Shikimate kinase and an antibody Fv: how each substitution changed the modelled interface

The residue that stands out on this site is an aspartate on a target helix, with a glutamate one turn before it and another one turn after. Around that acidic stripe the surface turns greasy, with alanines and leucines further along the helix and a nonpolar patch of strand and loop residues beside it. The target is shikimate kinase from an unclassified Mesorhizobium, and the sequence used may be one domain of it. The binder is an antibody Fv. Structures and binding outcomes alike are computed from models of the interface; nothing here was measured.

Target, shikimate kinase: MDEKPAKAPTGAPGRVPPAIVVMGVAGCGKSAVGTALAAALGALFIEGDKLHPPENVARMASGQPLTDQLREGWLDAIGERIALSAAQGQGVVAACSALK
Starting binder, heavy then light variable domain: VH: EVQLQESGPSLVKPSQTLSLTCSVTGDSITSKTWSWIRKFPGNKLEYMGYIFDTGDTYYHPSLKSRISITRDTSKNQYYLQLNSVTTEDTATYYCARYSMNYWGQGTSVTVSS VL: DIVLTQSPATLSVTPGDSVSLSCRASQSVSFILHWYQQKSHESPRLLIKYGGIRRSGIPSRFSGSGSGTDFTLSINSVETEDFGMYFCQQSFAAIQTFGGGTKLEIK

Predicted starting complex, target first:
Amino acid sequence: MDEKPAKAPTGAPGRVPPAIVVMGVAGCGKSAVGTALAAALGALFIEGDKLHPPENVARMASGQPLTDQLREGWLDAIGERIALSAAQGQGVVAACSALK
Amino acid sequence: EVQLQESGPSLVKPSQTLSLTCSVTGDSITSKTWSWIRKFPGNKLEYMGYIFDTGDTYYHPSLKSRISITRDTSKNQYYLQLNSVTTEDTATYYCARYSMNYWGQGTSVTVSS
Amino acid sequence: DIVLTQSPATLSVTPGDSVSLSCRASQSVSFILHWYQQKSHESPRLLIKYGGIRRSGIPSRFSGSGSGTDFTLSINSVETEDFGMYFCQQSFAAIQTFGGGTKLEIK
């Protein structure tokens, strides 16, 4: 077993792995919905709220809202993870509470 | 603080391979995702592909058969190779970090016999 | 590929005017759309990320709005240094794409 799977959506015409972002307020069940949707699609589930860098986590734990700059870095990290999954030919569902 | 600089030939003959280097300072190329972008005459911008921190690559499907992006972590450089160029590959080529916060200054490449 | 259509292609204005530049996506990109300025012989300069987050050092006369398929870059009271090309760009999909640009020029 040594086939190298296609790491990008190539070869077959028109194949594009799905990328879906589930957004909502904290506690709305977006992770449960996202996990179920990823399972239904055979896609990878990414918990976007777990991609916060440590300084963001500490700031939120102290009750302070994130600045736009701190959110930007977090959103970039989510985007890179989605792009990598697509490069590996893997569909992805990401849950994110970025709507504020 | 992060700086990117493209280098390579400004003139390439049709059917040859275009080879460009991006030199990065102020950041490690293994900690981020890096891209090549080109701007055609007429101001059309095209993403060509990326090299991820893992070393995996992703290429625009229209270029897949002739593009290669590689890196040399000891030199903190990453590279573009574009095979079998035609005059339609004439463009300004940029390297950029995936976040697009940091771009090189661009290098103009003309494909002409 | 997600197509970004910018309009108008050219916008001729007098300094002091306020303008809006449109970017329409062929499918939803959520809020993951960014705006750049590019002047002659320069690399693109990031102005706005994620629909509305202005980068540090960008004047407050620049603002972004919209989500889904329709996005707007607004420049309140255009200044002479603002003339140049403006591009939108989406990074929602793995294949990132740019709009065709709007040229902002002096009337």

The aspartate is Asp76, and its acidic neighbours are Glu72 and Glu80. Binder residues carry the prefix H: or L:, target residues carry none, and numbering simply runs along each chain. In the starting model, L:Tyr50 hydrogen-bonded to Asp76 and L:Lys49 formed salt bridges with Asp76 and Glu72. H:Phe52 lay on Ala83, Leu84 and Ala87, while L:Phe31 filled the patch at Met23, Leu75 and Leu99. Each mutant below is compared with the parent, meaning the best design up to that point.

The first mutant combined H:T57Y in CDR-H2 with H:Y98K in CDR-H3. H:Thr57 made only slight contact with Ala87. H:Tyr98 hydrogen-bonded to the backbone of Gly79 and lay against Gly79, Glu80 and Ala83. Modeling suggested that, upon H:T57Y and H:Y98K, the binder retained its affinity for the target, so the parent stayed. H:Lys98 formed a salt bridge with Glu80, H:Tyr57 found no lasting contact, and the pose shifted. The new charge pairing may have offset the lost tyrosine contacts.

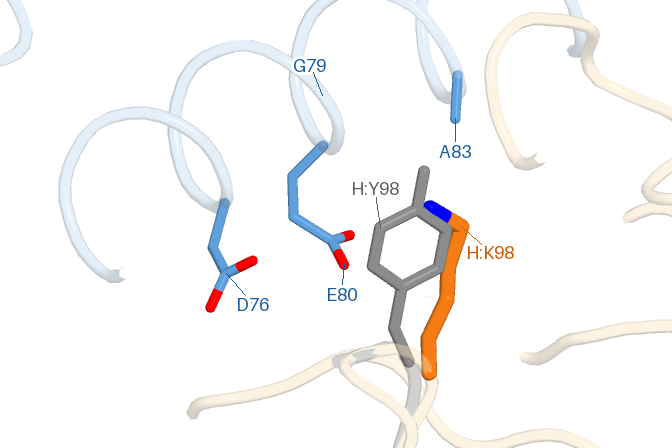
Close-up of H:Y98K near Asp76, Gly79, Glu80 and Ala83, with the old side chain in gray, the new one in orange and target residues in blue. Dashes in these pictures mark polar contacts in a single prediction; the text counts only contacts that most of the models share.

The next mutant carried H:T33Y in CDR-H1 and H:Y98F. H:Thr33 sat at the edge of Glu80, and H:Tyr98 had the contacts just described. Predicted effect on affinity, H:T33Y with H:Y98F: none expected, and the parent was kept. H:Tyr33 contacted Glu80 and bonded to it through its own backbone, while H:Phe98 kept Glu80 and Ala83 but lost Gly79. The pose moved: H:Arg97 and H:Asn101 reached Asp76, but H:Phe52 left Ala83 and L:Phe31 left Leu75. Those gains and losses plausibly cancelled.

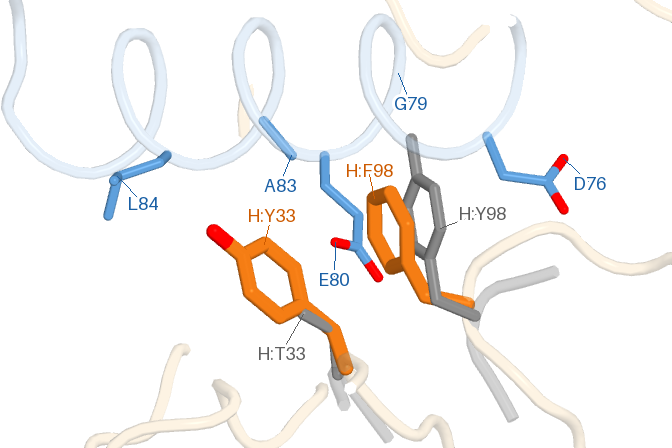
Close-up of H:Y98F and H:T33Y, with Asp76, Gly79, Glu80, Ala83 and Leu84 drawn.

H:Y98F came back, this time with L:F92L in CDR-L3. L:Phe92 only grazed Ala19, Val21 and Ile82. The thing to know about H:Y98F plus L:F92L is that the pair was predicted to strengthen the interaction with the target, and both were carried forward. H:Phe98 still covered Gly79, Glu80 and Ala83 without the hydrogen bond, and L:Leu92 settled on Ala19. A smaller nonpolar side chain may suit that alanine better, though the pair can't be separated.

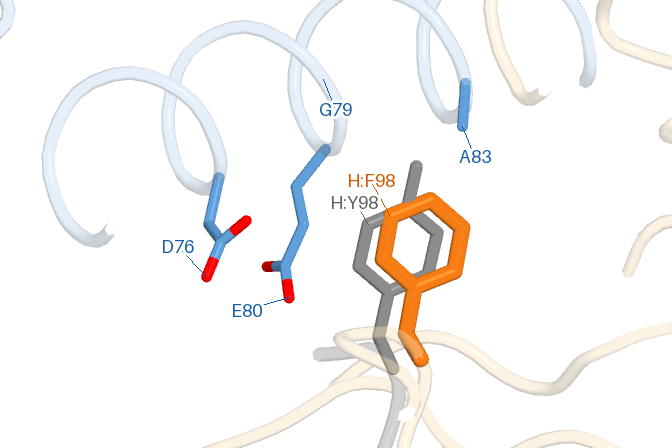
Close-up of H:Y98F, with Asp76, Gly79, Glu80 and Ala83 drawn.

On the light chain, L:F31Y in CDR-L1 was joined by L:Y50F in CDR-L2. L:Phe31 was buried among Val21, Met23, Leu75, Cys96 and Leu99. L:Tyr50 hydrogen-bonded to the side chain of Asp76 and to the backbone of Leu75 and Asp76. Where both substitutions are made, this binder's affinity is predicted to slip, so neither was kept. L:Tyr31 lost its steady contacts, L:Phe50 touched only Leu75, and L:Lys49 lost its salt bridge to Glu72 as the pose shifted. A likely reason is polarity: a hydroxyl was added in a greasy patch and another removed beside an aspartate.

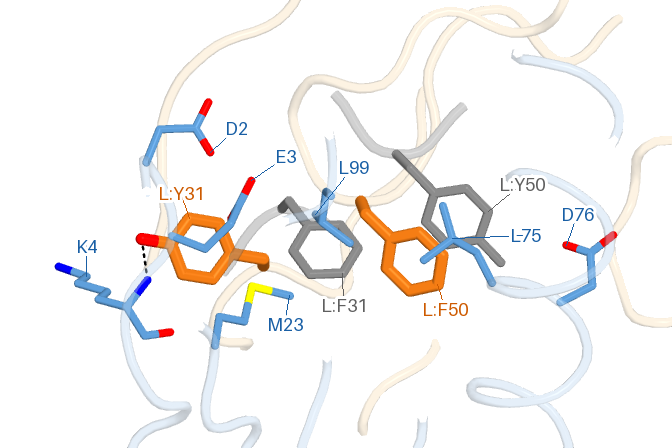
Close-up of L:F31Y and L:Y50F, with Asp2, Glu3, Lys4, Met23, Leu75, Asp76 and Leu99 drawn.

L:Y50Q was then paired with L:L92V. L:Tyr50 still held Leu75 and Asp76, and L:Leu92 rested on Ala19. There is reason to expect, from the model, that L:Y50Q with L:L92V makes binding to the target much weaker, and the parent stood. The mutant's predicted pose was too uncertain to read contacts from, so the cause stays open.

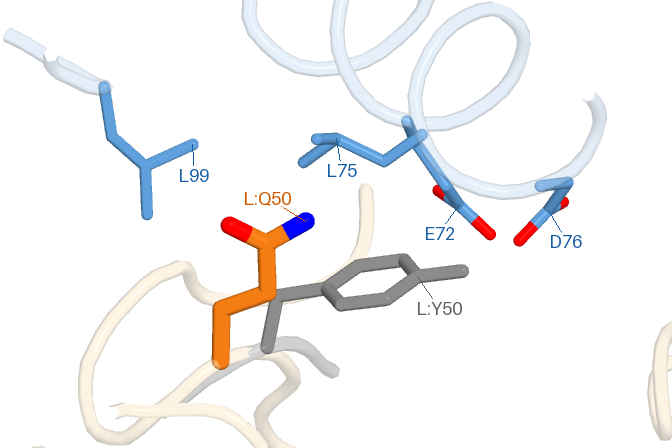
Close-up of L:Y50Q, the mutant laid onto the earlier design's pose, with Glu72, Leu75, Asp76 and Leu99 drawn.

Attention moved to CDR-H2 with H:D53Y and H:D56I. H:Asp53 had no lasting target contact, and H:Asp56 made slight contact with Leu84 and Gln88. Modeling suggested that, upon H:D53Y and H:D56I, the binder gained affinity for the target, and both joined the parent. H:Tyr53 now lay on Glu80 and Leu84, and H:Ile56 on Leu84 and Gln88. Removing two negative charges near Glu80 and adding nonpolar surface over Leu84 probably helped.

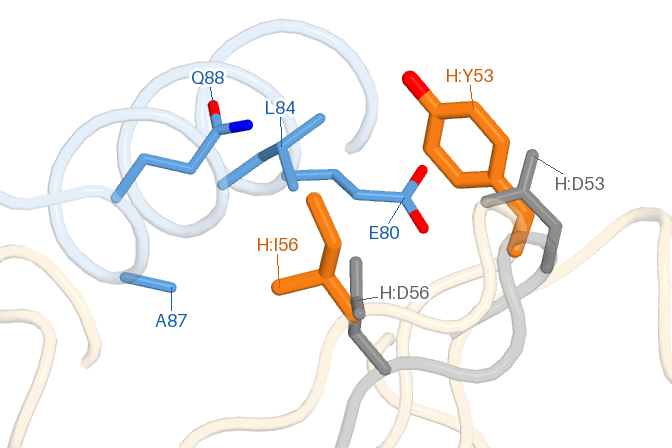
Close-up of H:D56I and H:D53Y, with Glu80, Leu84, Ala87 and Gln88 drawn.

H:Y58D was tested alongside L:S30R. H:Tyr58 sat on Ala87, and L:Ser30 brushed Val21 and Met23. Predicted effect on affinity, H:Y58D with L:S30R: detrimental, and both were dropped. H:Asp58 still touched Ala87, L:Arg30 barely reached Val21, and L:Leu92 came away from Ala19. Charged side chains probably gain little beside alanine and valine.

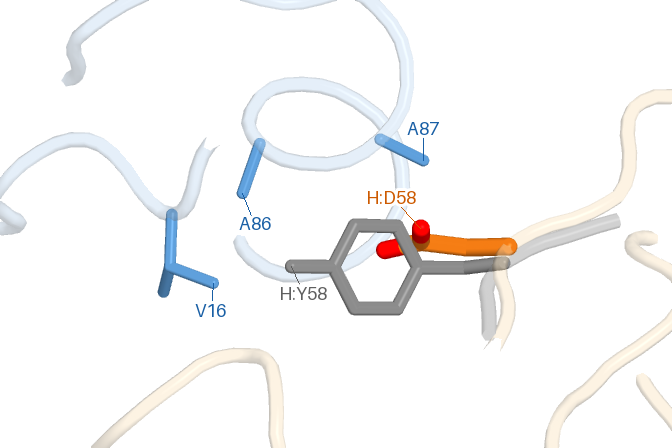
Close-up of H:Y58D, with Val16, Ala86 and Ala87 drawn.

Next came H:K32Y in CDR-H1 and H:N101Y in CDR-H3. H:Lys32 was marginal to Glu80, and H:Asn101 marginal to Glu72 and Asp76. The thing to know about H:K32Y plus H:N101Y is that, in the prediction, the pair weakens the interaction with the target; the parent was unchanged. That happened even though H:Tyr101 contacted Glu72 and hydrogen-bonded to Asp76. L:Lys49 lost its salt bridge to Glu72, and a lysine had gone from an acidic neighbourhood, so lost positive charge is one possible reason.

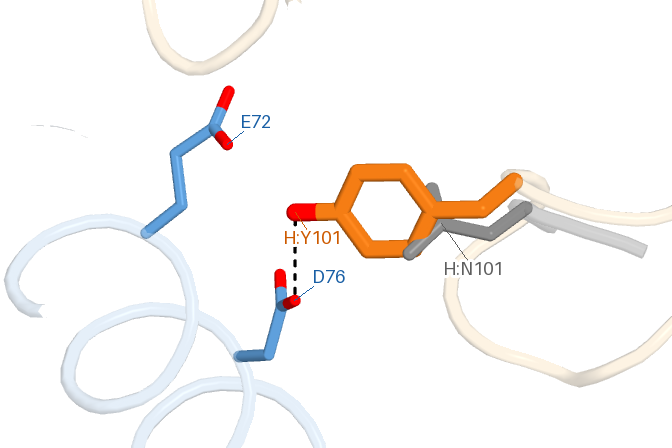
Close-up of H:N101Y, with Glu72 and Asp76 drawn.

Three substitutions followed together: H:Y53F, H:Y58W and L:Y50K. H:Tyr53 lay on Glu80 and Leu84, H:Tyr58 on Ala87, and L:Tyr50 on Glu72, Leu75 and Asp76 with its hydrogen bonds. Where all three are made, this binder's affinity is predicted to slip a long way, and none was kept. No reliable pose came out of the model, so its contacts can't say which substitution did the damage.

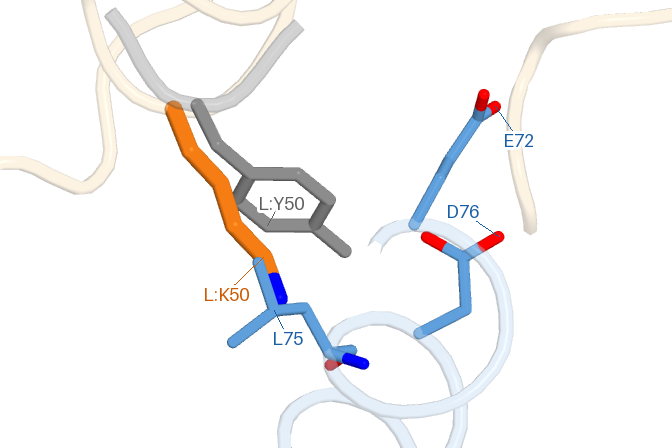
Close-up of L:Y50K, the mutant laid onto the earlier design's pose, with Glu72, Leu75 and Asp76 drawn.

Another triple mutant held H:Y53G, H:F98Y and L:L92G. H:Tyr53 touched Glu80 and Leu84, H:Phe98 covered Gly79, Glu80 and Ala83, and L:Leu92 sat on Ala19. There is reason to expect, on the model's evidence, that this set makes binding to the target weaker, so the parent remained. H:Tyr98 kept the same three neighbours, H:Gly53 held nothing, and L:Gly92 scarcely met Ala19. Two side chains' worth of contact had gone, which may account for the loss.

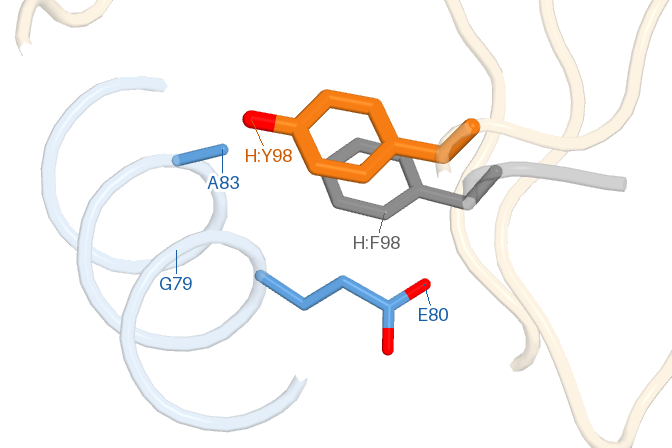
Close-up of H:F98Y, with Gly79, Glu80 and Ala83 drawn.

H:Y53E and H:Y58M were tried as a pair, replacing the tyrosines on Glu80 and Leu84 and on Ala87. Modeling suggested that, upon H:Y53E and H:Y58M, the binder retained its affinity for the target, and the parent was left as it was. H:Glu53 lost steady contact, while H:Met58 still covered Ala87. Methionine is nonpolar and fairly large, which would suit that alanine.

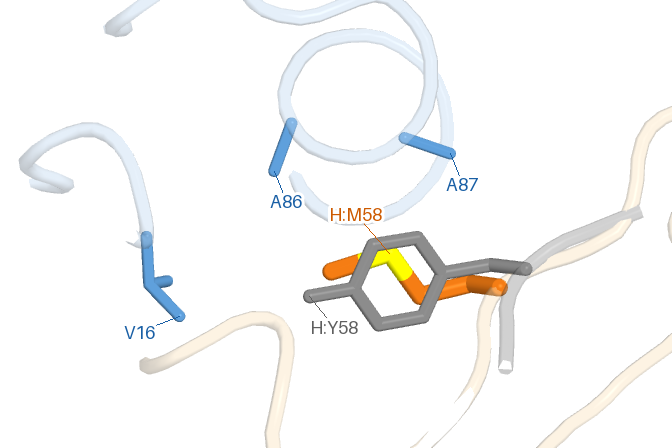
Close-up of H:Y58M, with Val16, Ala86 and Ala87 drawn.

L:K49H, at a framework position, was combined with L:I53E in CDR-L2. L:Lys49 made salt bridges with Glu72 and Asp76, and L:Ile53 lay on Asp68. Predicted effect on affinity, L:K49H with L:I53E: detrimental, and neither was adopted. L:Glu53 did gain a salt bridge with Arg71, but L:His49 only touched Glu72 and Leu75, and the shifted pose pulled H:Ile56 off Leu84 and L:Phe31 off Leu75. Losing lysine's full charge between two acids is a plausible part of the cost.

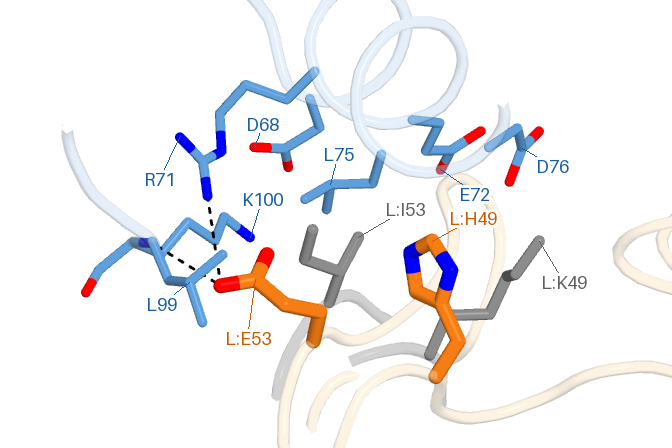
Close-up of L:I53E and L:K49H, with Asp68, Arg71, Glu72, Leu75, Asp76, Leu99 and Lys100 drawn.

H:I56V, L:F31E and L:L92F were then made together. H:Ile56 covered Leu84 and Gln88, L:Phe31 sat among Met23, Leu75 and Cys96, and L:Leu92 was on Ala19. The thing to know about this trio is that it is predicted to weaken the interaction with the target, so the parent held. H:Val56 kept only Leu84, L:Glu31 kept only Met23, L:Phe92 stayed on Ala19, and L:Ile95 left Val16. A negative charge in a nonpolar patch is a likely contributor.

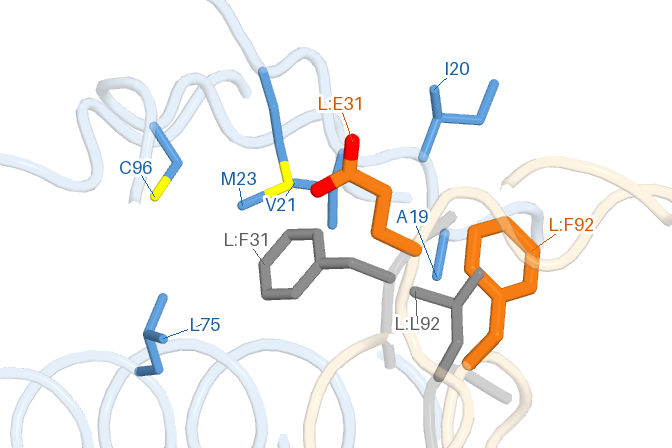
Close-up of L:F31E and L:L92F, with Ala19, Ile20, Val21, Met23, Leu75 and Cys96 drawn.

H:F52I and L:F31L replaced two phenylalanines at once. H:Phe52 spanned Ala83, Leu84 and Ala87, and L:Phe31 covered Met23, Leu75 and Cys96. Where both are made, this binder's affinity is predicted to slip sharply, and both were rejected. H:Ile52 reached only Leu84, L:Leu31 just grazed Leu99, and H:Ile56 lost its contacts as the pose shifted. The smaller side chains probably left too little surface covered.

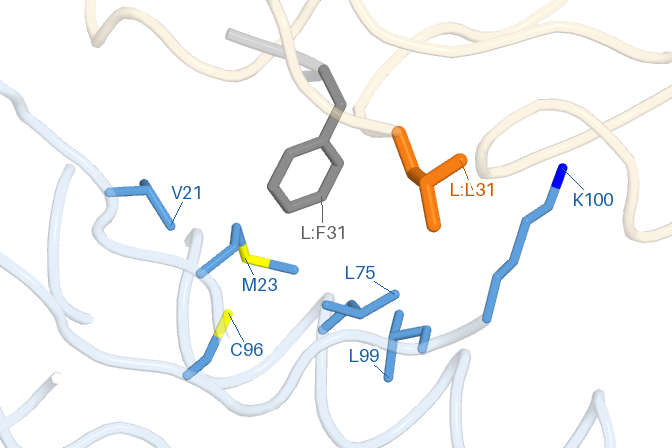
Close-up of L:F31L, with Val21, Met23, Leu75, Cys96, Leu99 and Lys100 drawn.

H:N101S was paired with L:I95L in CDR-L3. H:Asn101 was at the fringe of Glu72 and Asp76, and L:Ile95 lay on Val16. There is reason to expect, as far as the model goes, that H:N101S with L:I95L makes binding to the target neither stronger nor weaker, and the parent was retained. H:Ser101 kept a faint contact with Glu72, L:Leu95 lost Val16, and L:Phe31 picked up Val21. The old contacts were small, so little was at stake.

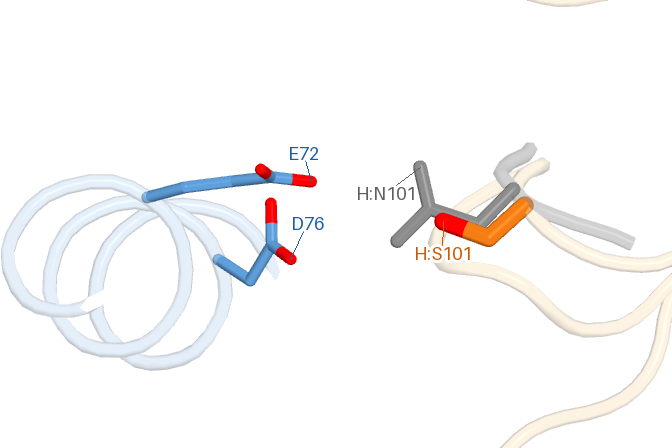
Close-up of H:N101S, with Glu72 and Asp76 drawn.

H:T33S, H:S99N and L:I32M formed the next mutant. H:Thr33 hydrogen-bonded to Glu80 and lay against it, H:Ser99 was marginal to Asp76, and L:Ile32 marginal to Val21. Modeling suggested that, upon these three substitutions, the binder gained affinity for the target, and all three were carried forward. H:Ser33 kept a hydrogen bond to Glu80, H:Asn99 gained one to Asp76, and L:Met32 barely met Gly79. The extra polar contact with Asp76 is the likeliest help, though the three were never separated.

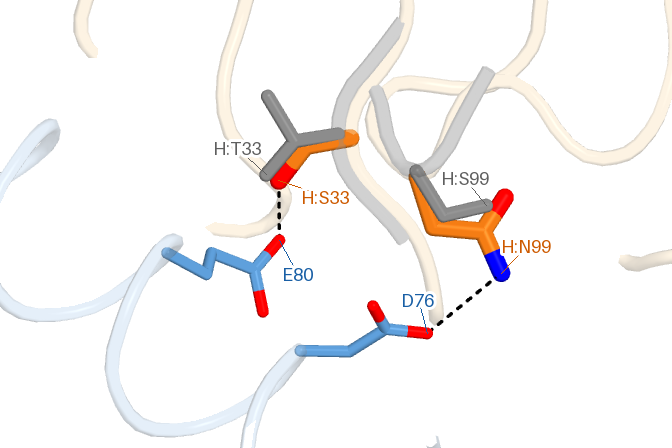
Close-up of H:T33S and H:S99N, with Asp76 and Glu80 drawn.

Last came H:S33F, L:F31I and L:R55M. H:Ser33 hydrogen-bonded to Glu80, L:Phe31 filled the patch from Val21 to Leu99, and L:Arg55 formed a salt bridge with Glu72. Predicted effect on affinity for the three together: none expected, so the parent stayed. H:Phe33 lay on Glu80, L:Ile31 kept Met23 and Leu75, and L:Met55 touched Glu72 without the salt bridge. L:Tyr50 gained Glu72 as the pose shifted, which may have balanced part of what was lost.

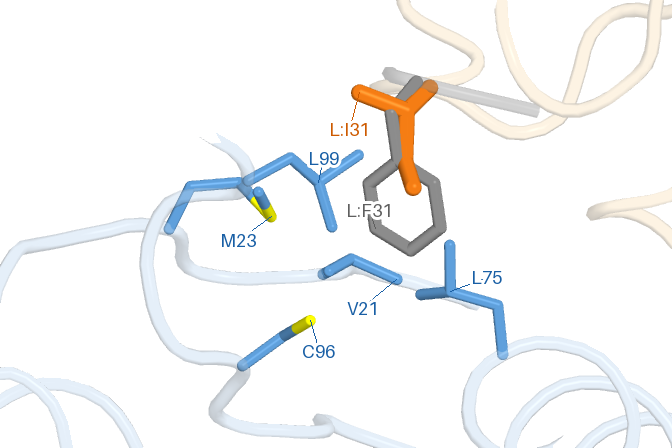
Close-up of L:F31I, with Val21, Met23, Leu75, Cys96 and Leu99 drawn.

The overall best was therefore the mutant with H:T33S, H:D53Y, H:D56I, H:Y98F, H:S99N, L:I32M and L:F92L. It is predicted to bind far better than the start, with moderate confidence in its interface.

Final binder, heavy then light variable domain: VH: EVQLQESGPSLVKPSQTLSLTCSVTGDSITSKSWSWIRKFPGNKLEYMGYIFYTGITYYHPSLKSRISITRDTSKNQYYLQLNSVTTEDTATYYCARFNMNYWGQGTSVTVSS VL: DIVLTQSPATLSVTPGDSVSLSCRASQSVSFMLHWYQQKSHESPRLLIKYGGIRRSGIPSRFSGSGSGTDFTLSINSVETEDFGMYFCQQSLAAIQTFGGGTKLEIK

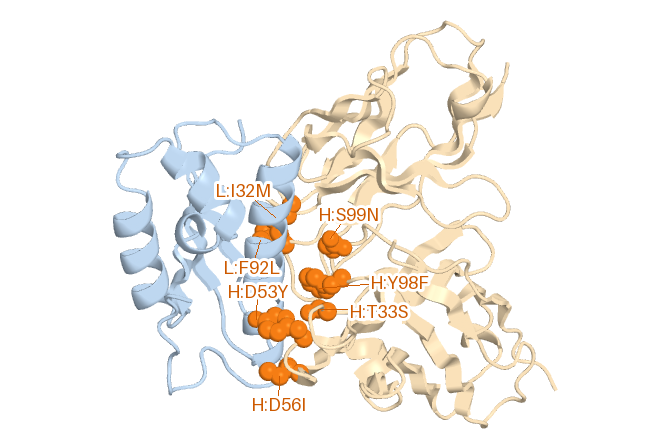
The whole final complex, with the target in pale blue, the binder in pale orange and the side chains that differ from the start as orange spheres.

What does this target want from a binder? At the acidic stripe, the predictions favor positive or hydrogen-bonding side chains: L:Lys49 for Glu72 and Asp76, L:Tyr50 for Asp76, and H:Asn99 and H:Ser33 for Asp76 and Glu80. Every mutant that changed L:Tyr50 was predicted worse, always with other substitutions present. Over Ala83, Leu84 and Ala87, they favor nonpolar bulk from H:Phe52 and H:Ile56, with H:Phe98 on Glu80 and Ala83. H:58 seems to accept tyrosine or methionine, but aspartate came with a loss. H:53 is less certain, since glutamate there cost nothing visible when paired with H:Y58M.

In the patch of Val21, Met23, Leu75, Cys96 and Leu99, L:Phe31 looks the best fit. Isoleucine appeared in a neutral mutant, while tyrosine, glutamate and leucine all appeared in weaker ones. Leucine at L:92 suits Ala19 best so far. The things to avoid are acids or added polarity in the greasy patches, trimming the large nonpolar residues, and giving up L:Lys49 or L:Tyr50. Because substitutions were always made in groups, these remain leanings of the model, and single substitutions would be the way to test them.